The target is a gene transfer agent family protein from Rhodobacterales.

Target sequence: MQPAVVTWPGGVHAMCLPLAQLEGLQKSLDTGPEFLLHRLSRGEWRIGDLLEILRWGLIGGGMPHVEADALIQRISRQHPYASFKAPALEVLAHALYGPADDPVGEDLPVTAPTPDQQKTGDGNSVPSTSSEADAVSVPETSDA

Starting binder sequence: STPYEVIMSESVKNGLREILAKNLPEYDSQKFFFRIVDGMAEYSKGKSDEKQRDIFESTIDILITLLSRQGVSEENIKDIVDFIKRRVSSN

Folding the sequences together gives this model.
């Protein structure tokens, strides 16, 4: 995965959340990344959500842990916490949905990319197995 | 099951592709936003109607935030959001 180049109150840095950093983030916040994205976007973020996403993003982008921690601590004292929401959301969304290296061959030519299978078939759009870990998204009771 | 998957139906997603293409000419940016919409639609499947509406609003909030960070004007962001809401709105 290519890092995002993220502009945030601490400057402009490369950030990404590869598997190791996503796991660290998930453990640190005790929630899965899809639910985290959801609560971030709805203004239901917790204070640690914003800063941990950015810290792990800096680490995933190549910054050593000690430097990332020091940078986050310094910048968070200089800016309101809400100013970190948009960049945190960008980093997390990029990790979940950002482009992998898309080679040229993936470009669909011209015509709308209406796949041949666009019959009306609302059949169920079906194969979504990864969402079945609802168990992970449910335990957000920790916020109660 | 009447899937008011109307919220994230194929018709809505195709309309979104068209209006994003007008506002984000860079191909990779368009793909990113399409994946967000598809991902949030999948996340909403099987949930109650109330949760599906909440996830739809979350999707709108994500799009607003990320379009702004891509430099899309507030006017164009409003047009995109209004387009989506009209397609979803029952009236």
């Amino acid at each position: 995965m290519q890092p995002a180049v993220v502009t945030w109150p601490g400057g402009v840095h490369a950030m990404c959340l590869p598997l190791a950093q996503l796991e660290g983030l998930q453990k640190s916040l005790d929630t899965g990344p899809e639910f985290l994205l959801h609560r971030l976007s709805r203004g239901e973020w917790r204070i640690g959500d914003l800063l941990e996403i950015l810290r792990w993003g800096l680490i995933g982008g190549g910054m050593p842990h000690v430097e990332a921690d020091a940078l986050i601590q310094r910048i968070s004292r200089q800016h309101p916490y809400a100013s970190f929401k948009a960049p945190a959301l960008e980093v997390l969304a990029h990790a979940l949905y950002g482009p992998a290296d898309d080679p040229v061959g993936e470009d669909l030519p011209v015509t709308a990319p209406t796949p041949d299978q666009q019959k009306t078939g609302d059949g169920n759009s079906v194969p979504s197995t990864s969402s079945e870990a609802d168990a992970v998204s449910v335990p957000e009771t920790s916020d109660a | 099951s009447t899937p008011y998957e109307v919220i994230m139906s194929e018709s809505v997603k195709n309309g979104l592709r068209e209006i994003l293409a007008k506002n984000l000419p860079e191909y990779d940016s368009q793909k990113f936003f399409f994946r967000i919409v598809d991902g949030m639609a999948e996340y909403s499947k099987g949930k109650s109607d109330e949760k599906q509406r909440d996830i739809f609003e979350s999707t709108i909030d994500i799009l607003i935030t990320l379009l702004s960070r891509q430099g899309v004007s507030e006017e164009n962001i409003k047009d995109i959001v209004d387009f989506i809401k009209r397609r979803v709105s029952s009236n």

All structures and binding outcomes here are computed predictions, and none has been measured in an experiment.

## Candidate 1: Ile55 to Gln

Changing binder Ile55 to Gln is predicted to impair binding severely. In the starting design, our first template, this helix 4 residue only grazes target His38, yet with Gln the binder has no reliable placement. So light a contact does not explain the loss, though a polar side chain may disturb the binder's own packing. The template keeps Ile55.

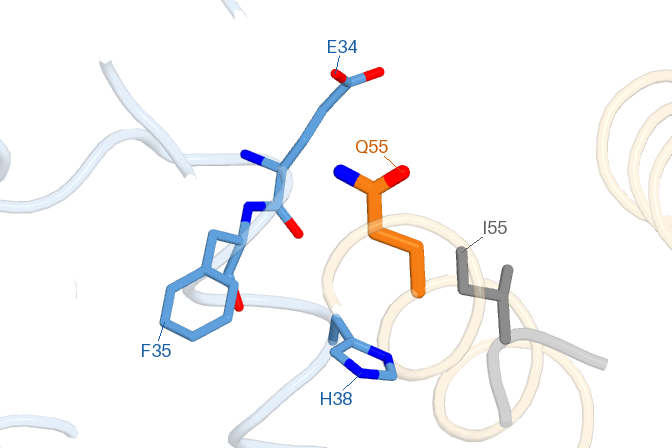
Ile55 to Gln, laid onto the template's pose near target Glu34, Phe35 and His38, with the old side chain gray, the new one orange and target residues blue. Throughout, dashed lines are the polar contacts of just the one model drawn; only those that persist from model to model count as bonds in the text.

## Candidate 2: Thr65 to Trp

Thr65 to Trp, also in binder helix 4, is predicted to impair binding greatly and is dropped. Thr65 rests against target Ala86 and Leu89, whereas Trp leaves the complex without a dependable arrangement. Its large indole ring probably cannot fit a space that suits a small side chain.

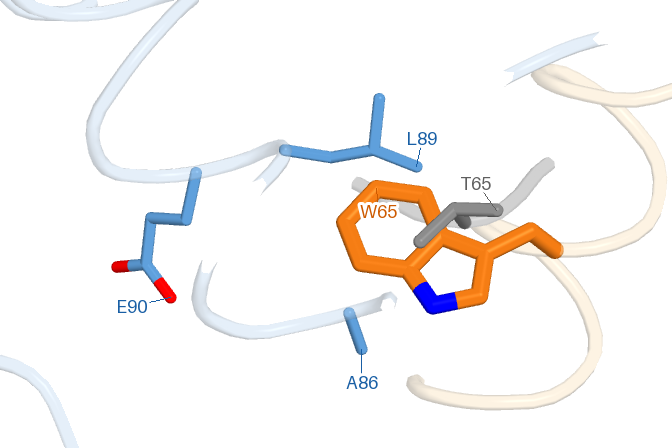
Thr65 to Trp beside target Ala86, Leu89 and Glu90.

## Candidate 3: Tyr43 to Leu

In binder helix 3, Tyr43 to Leu is predicted to impair binding, so Tyr stays. Its ring lies against target Glu34 and His38, which Leu hardly reaches, and binder Asp61 also loses its contact with target Ser41. The shorter side chain seems unable to cover this polar patch.

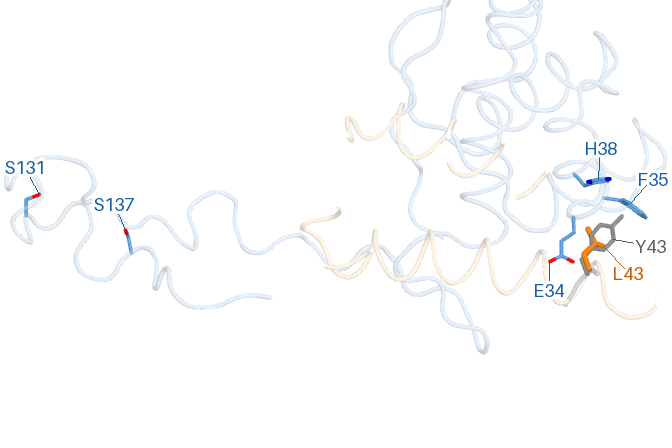
Tyr43 to Leu near target Glu34, Phe35 and His38.

## Candidate 4: Asn14 to Lys

Predicted binding is about the same with Asn14 to Lys, in binder helix 2. Neither side chain keeps a contact with the target, so the added charge has no evident partner. The template is unchanged.

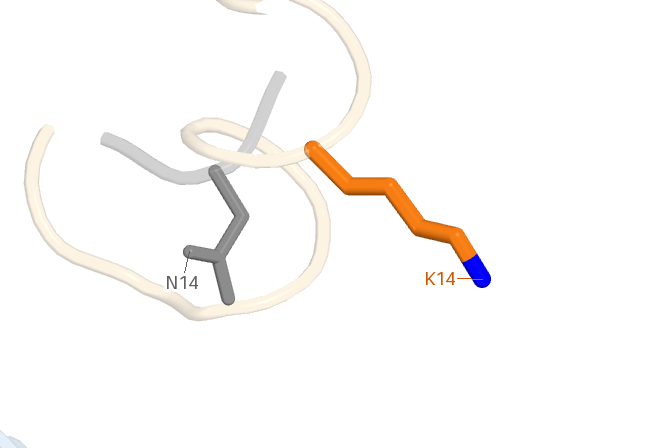
Asn14 to Lys, with the old binder laid onto the new pose and no target residue close enough to draw.

## Candidate 5: Phe32 to Glu

Phe32 to Glu, in binder helix 3, is predicted to impair binding sharply and is discarded. The Phe ring nestles among target Ala93, His94, Tyr97 and Gly98, while the Glu variant cannot be placed with confidence. The likely cost is twofold: a broad nonpolar contact disappears, and a carboxylate would have to shed water to take its place.

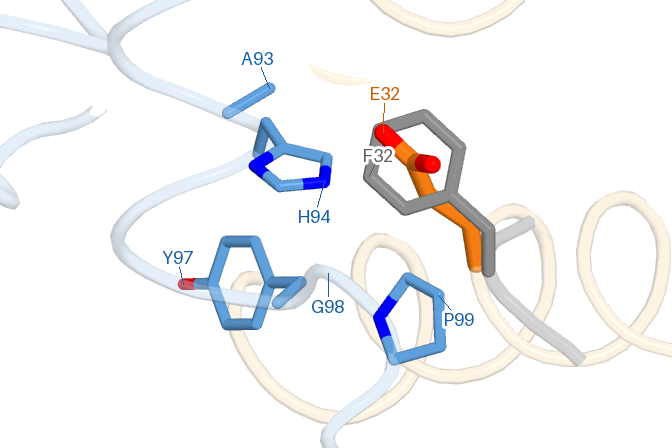
Phe32 to Glu, laid onto the template's pose by target Ala93, His94, Tyr97 and Gly98.

## Candidate 6: Glu10 to Leu

Glu10 to Leu, in binder helix 2, is predicted to make little difference to binding. Glu has no lasting target contact, while Leu meets target Pro109 as the binder shifts. A new contact need not bring a net gain, and the template keeps Glu10.

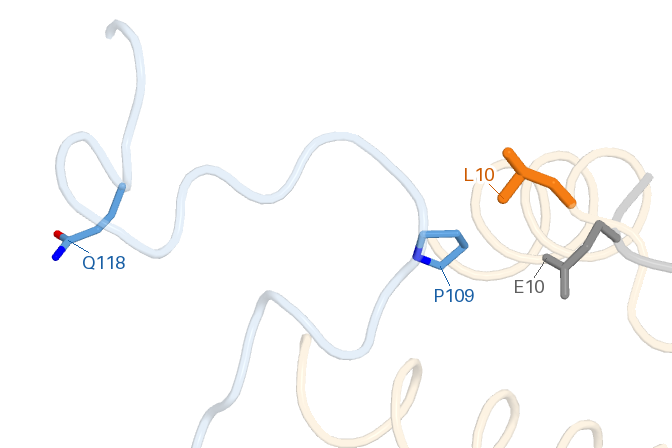
Glu10 to Leu with target Pro109 and Gln118.

## Candidate 7: Arg35 to Tyr

Changing Arg35 to Tyr in binder helix 3 is predicted to impair binding heavily. Arg lies along target Tyr97 and hydrogen bonds to the backbone of target Gly98; with Tyr, no trustworthy complex emerges. A rigid ring probably cannot reproduce the reach and bonding geometry of Arg, which is retained.

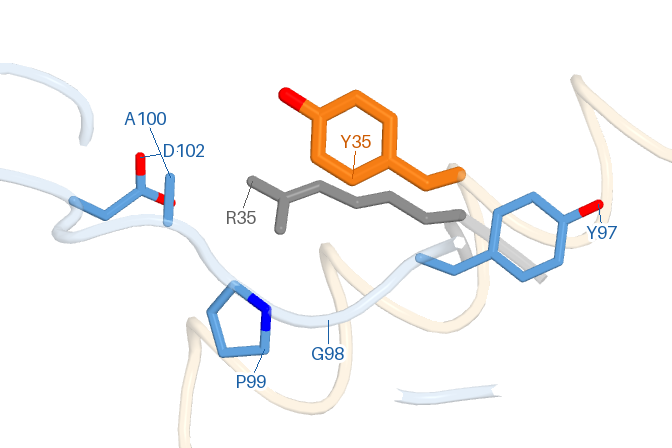
Arg35 to Tyr, laid onto the template's pose near target Tyr97, Gly98 and Asp102.

## Candidate 8: Leu66 to Trp

Leu66 to Trp, in binder helix 4, is predicted to impair binding by a wide margin. Leu fits against target Leu89 and Glu90, but Trp holds no consistent target contact despite its greater surface. It is presumably too bulky for the site, and Leu stays.

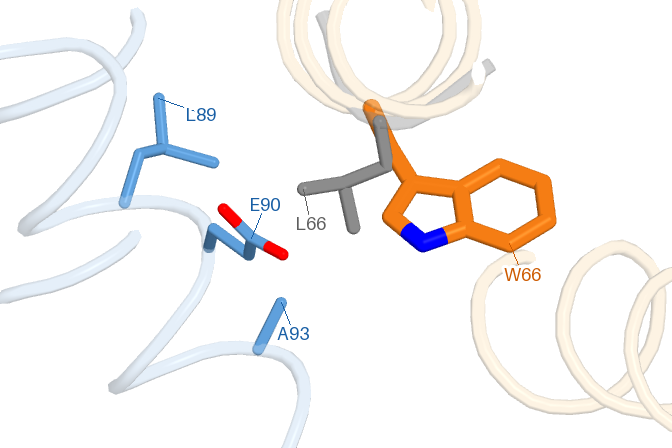
Leu66 to Trp beside target Leu89, Glu90 and Ala93.

## Candidate 9: Arg35 to Leu

Binder Arg35 to Leu is predicted to impair binding severely and is set aside. The contacts with target Tyr97 and Gly98 give way to an uncertain placement. Since neither an aromatic nor an aliphatic replacement serves, the position appears to need Arg's combination of length and hydrogen bond donors.

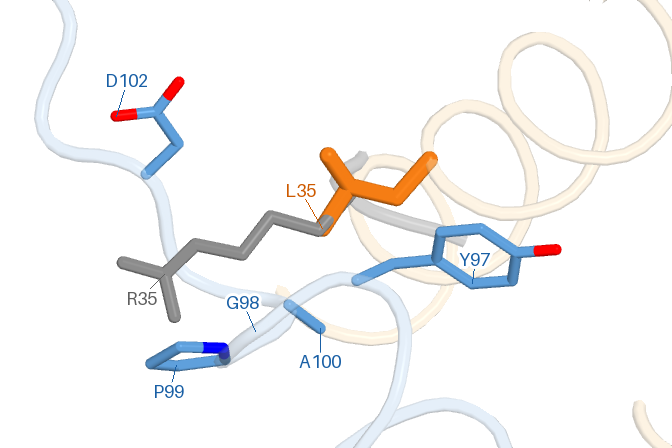
Arg35 to Leu near target Tyr97, Gly98 and Asp102.

## Candidate 10: Asp38 to Val

Asp38 to Val, in binder helix 3, is predicted to improve binding, and this candidate becomes the template. The binder shifts on the target, but neither side chain makes a stable contact with it, so the contacts do not explain the gain. Removing a negative charge may help indirectly.

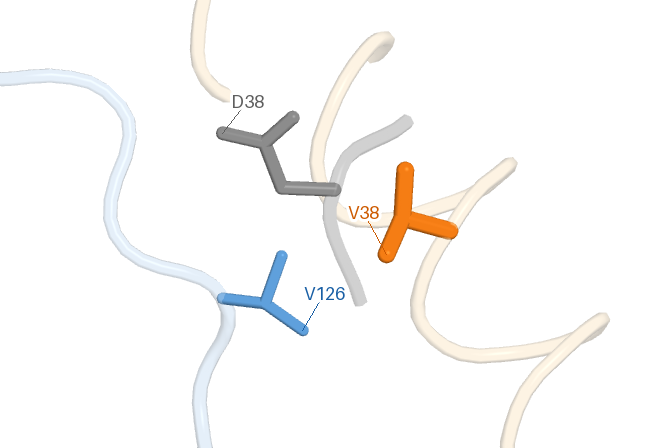
Binder Asp38 to Val with target Val126.

## Candidate 11: Arg69 to Tyr

Against the new template, Arg69 to Tyr in binder helix 4 is predicted to impair binding. Both side chains hydrogen bond to the backbone of target Thr7 and touch target Ala86 and Pro87. However, Arg forms a salt bridge with target Glu90, where neutral Tyr merely rests against it. The lost charge pair is the likely cause, and Arg remains.

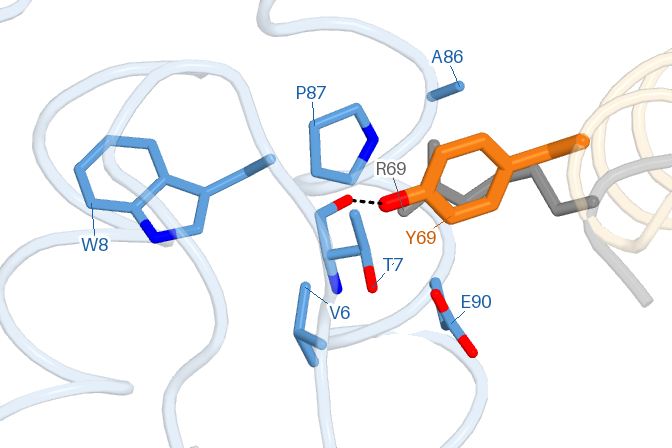
Arg69 to Tyr among target Thr7, Ala86, Pro87 and Glu90.

## Candidate 12: Tyr27 to Phe

Tyr27 to Phe, in binder helix 3, leaves predicted binding essentially level and is not adopted. The binder moves, but neither ring engages the target consistently, so the hydroxyl appears to matter little.

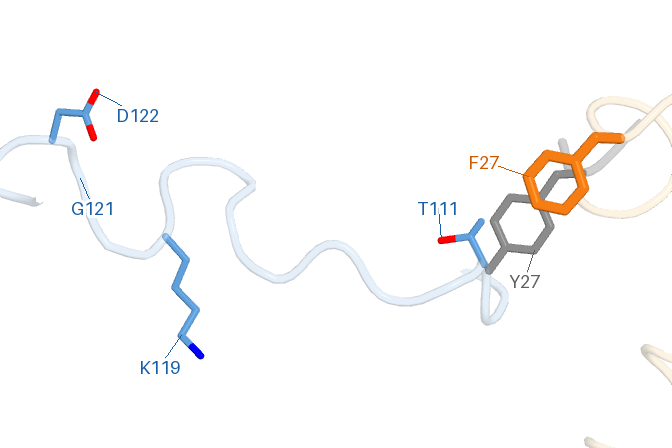
Tyr27 to Phe with target Thr111, Lys119, Gly121 and Asp122.

## Candidate 13: Tyr43 to Leu with Val38

Made on the template that carries Val38, binder Tyr43 to Leu is predicted to impair binding greatly. Tyr contacts target Glu34 and His38, while Leu keeps only Glu34. The binder shifts, and its Ile62 parts from target Leu89. On both templates Leu weakens the His38 contact and costs another elsewhere, which suggests that Tyr helps seat the binder. It is kept.

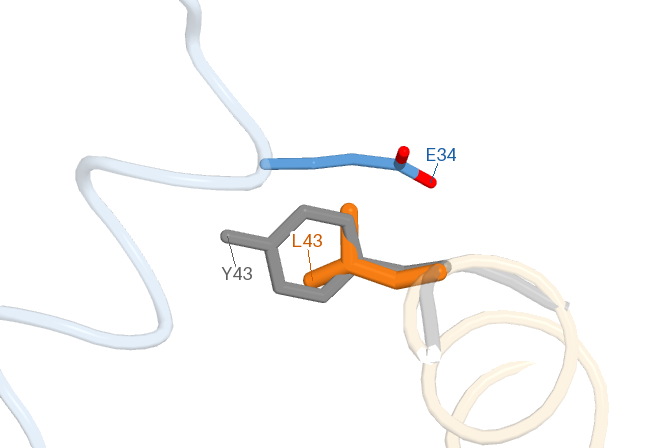
Tyr43 to Leu beside target Glu34, with the old binder laid onto the new pose.

## Candidate 14: Met40 to Arg

Changing Met40 to Arg in binder helix 3 is predicted to improve binding. Met only brushes target Leu37, His38 and Tyr97. Arg settles against Leu37 and Tyr97, hydrogen bonds to His38 and forms a salt bridge with target Glu34. In the adjusted pose, binder Glu57 also pairs with target Arg42.

Arg seems to suit this mixed site because its carbon chain covers nonpolar surface while its charged tip reaches polar partners. The template now carries both Val38 and Arg40.

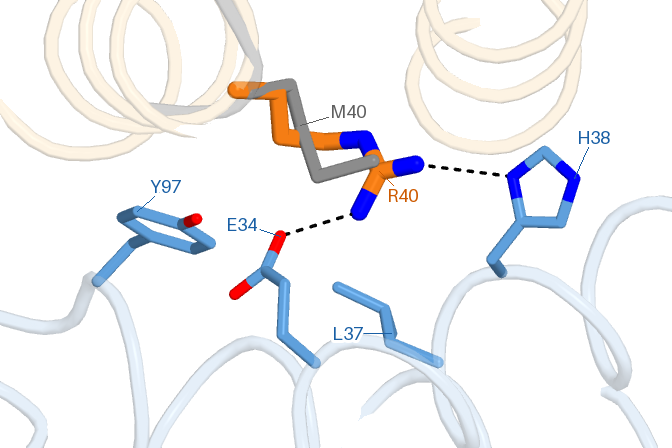
Met40 to Arg among target Glu34, Leu37, His38 and Tyr97, with the old binder laid onto the new pose.

## Candidate 15: Val6 to Thr

No appreciable effect on binding is predicted for Val6 to Thr, in binder helix 1. Although the pose moves, the position lacks a regular target partner both before and after. The template keeps Val6.

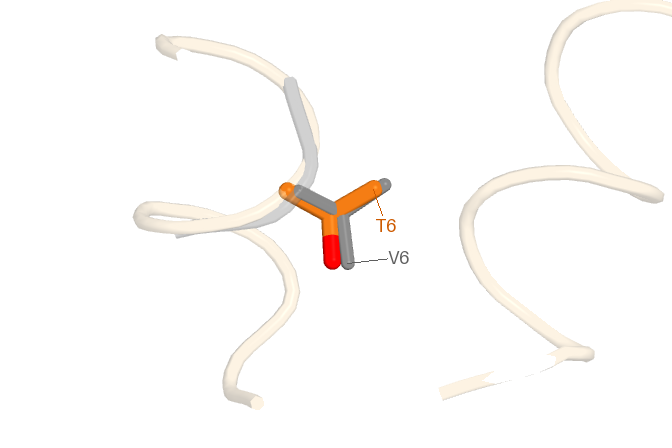
Binder Val6 to Thr, with no target residue near enough to draw.

## Candidate 16: Glu42 to Val

With Glu42 to Val in binder helix 3, binding is predicted to stay about the same. A faint contact with target Pro139 disappears, the binder shifts, and its Arg69 gains packing against target Glu90. These differences are apparently minor or cancel out, and the change is not carried forward.

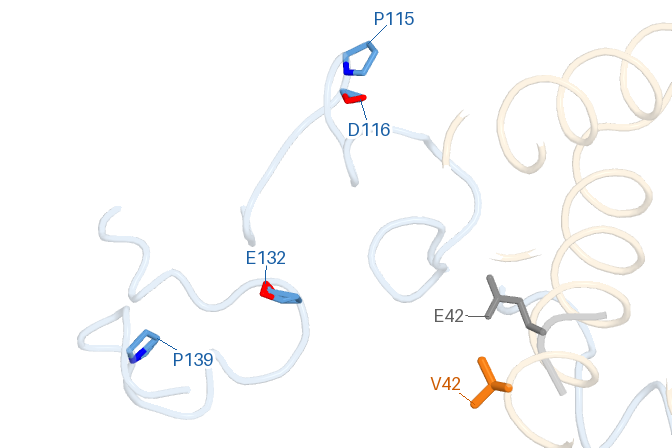
Glu42 to Val with target Pro115, Asp116, Glu132 and Pro139.

## Candidate 17: Arg40 to Glu

Binder Arg40 to Glu is predicted to impair binding drastically. Glu touches target His38 and hydrogen bonds to it and to target Tyr97, but the salt bridge to target Glu34 and the contact with target Leu37 are gone. As the pose shifts, binder Asp54 loses its hydrogen bond to His38, and both Asp54 and binder Glu57 lose their salt bridges to target Arg42.

Positive Arg, neutral Met and negative Glu together suggest that charge matters here, with target Glu34 attracting the first and repelling the last. Arg40 stays.

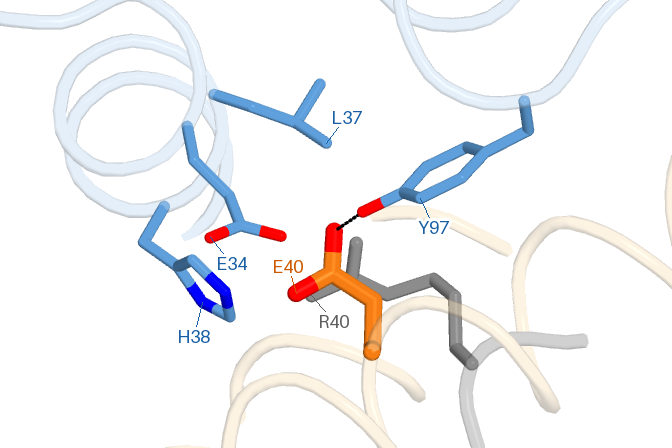
Arg40 to Glu among target Glu34, Leu37, His38 and Tyr97.

## Candidate 18: Arg17 to Lys

Arg17 to Lys, in binder helix 2, is predicted to leave binding much as it is. The pose changes, but the charge is preserved and neither residue holds on to the target. The template keeps Arg17.

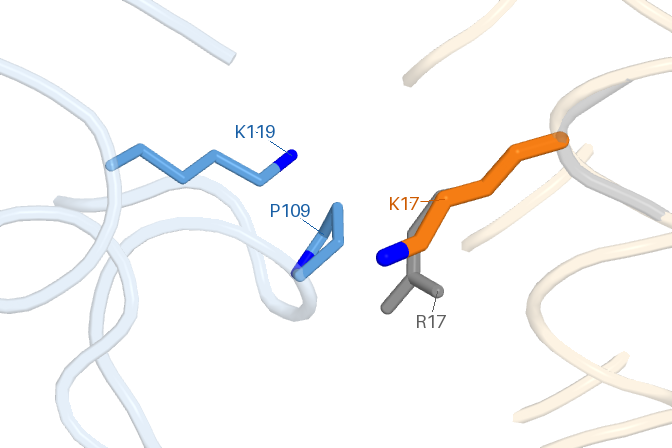
Arg17 to Lys with target Pro109 and Lys119, the old binder laid onto the new pose.

## What this target wants

The best design is candidate 14, which combines Asp38 to Val with Met40 to Arg. It is predicted to bind far better than the starting design, and its interface is modelled with confidence.

Final binder sequence: STPYEVIMSESVKNGLREILAKNLPEYDSQKFFFRIVVGRAEYSKGKSDEKQRDIFESTIDILITLLSRQGVSEENIKDIVDFIKRRVSSN

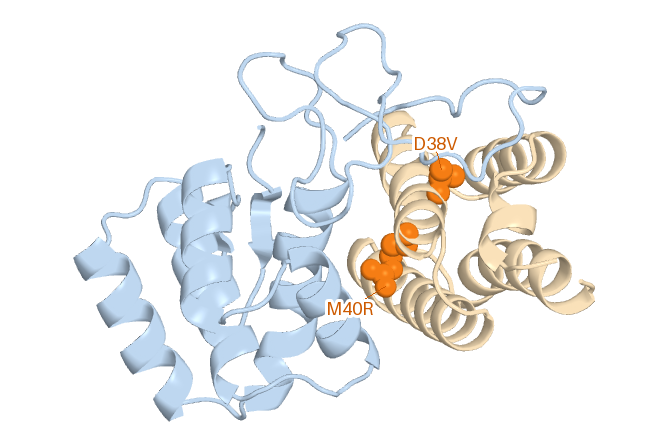
The whole final complex, with the target pale blue, the binder pale orange and the side chains that differ from the start as orange spheres.

Binder helices 3 and 4 carry the interface. On helix 3, the predictions favor aromatic rings at positions 32 and 43: Phe against target Ala93, His94, Tyr97 and Gly98, and Tyr against target Glu34. They also favor long, positive side chains at 35 and 40, where one Arg bonds to the backbone of target Tyr97 and Gly98 and the other pairs with target Glu34. Val is preferred to Asp at binder position 38, for reasons the contacts leave open.

On helix 4, the predictions favor compact Thr65 and moderately sized Leu66 around target Leu89, and a positive Arg69 opposite target Glu90. They also prefer nonpolar Ile55 to Gln. Other modelled contacts are untested by any change: binder Asp54, Glu57 and Asp61 pair with target Arg42, binder Ser58 hydrogen bonds to target His38 and Ser41, and binder Ile36 and Ile62 add nonpolar packing.

The predictions argue against Glu at binder positions 32 and 40, Trp at 65 and 66, Leu at 43, Tyr or Leu at 35, and Tyr at 69. The changes tried at 6, 10, 14, 17, 27 and 42 make little difference. Overall, they favor keeping the close-fitting side chains and meeting the target's charged residues with the opposite charge.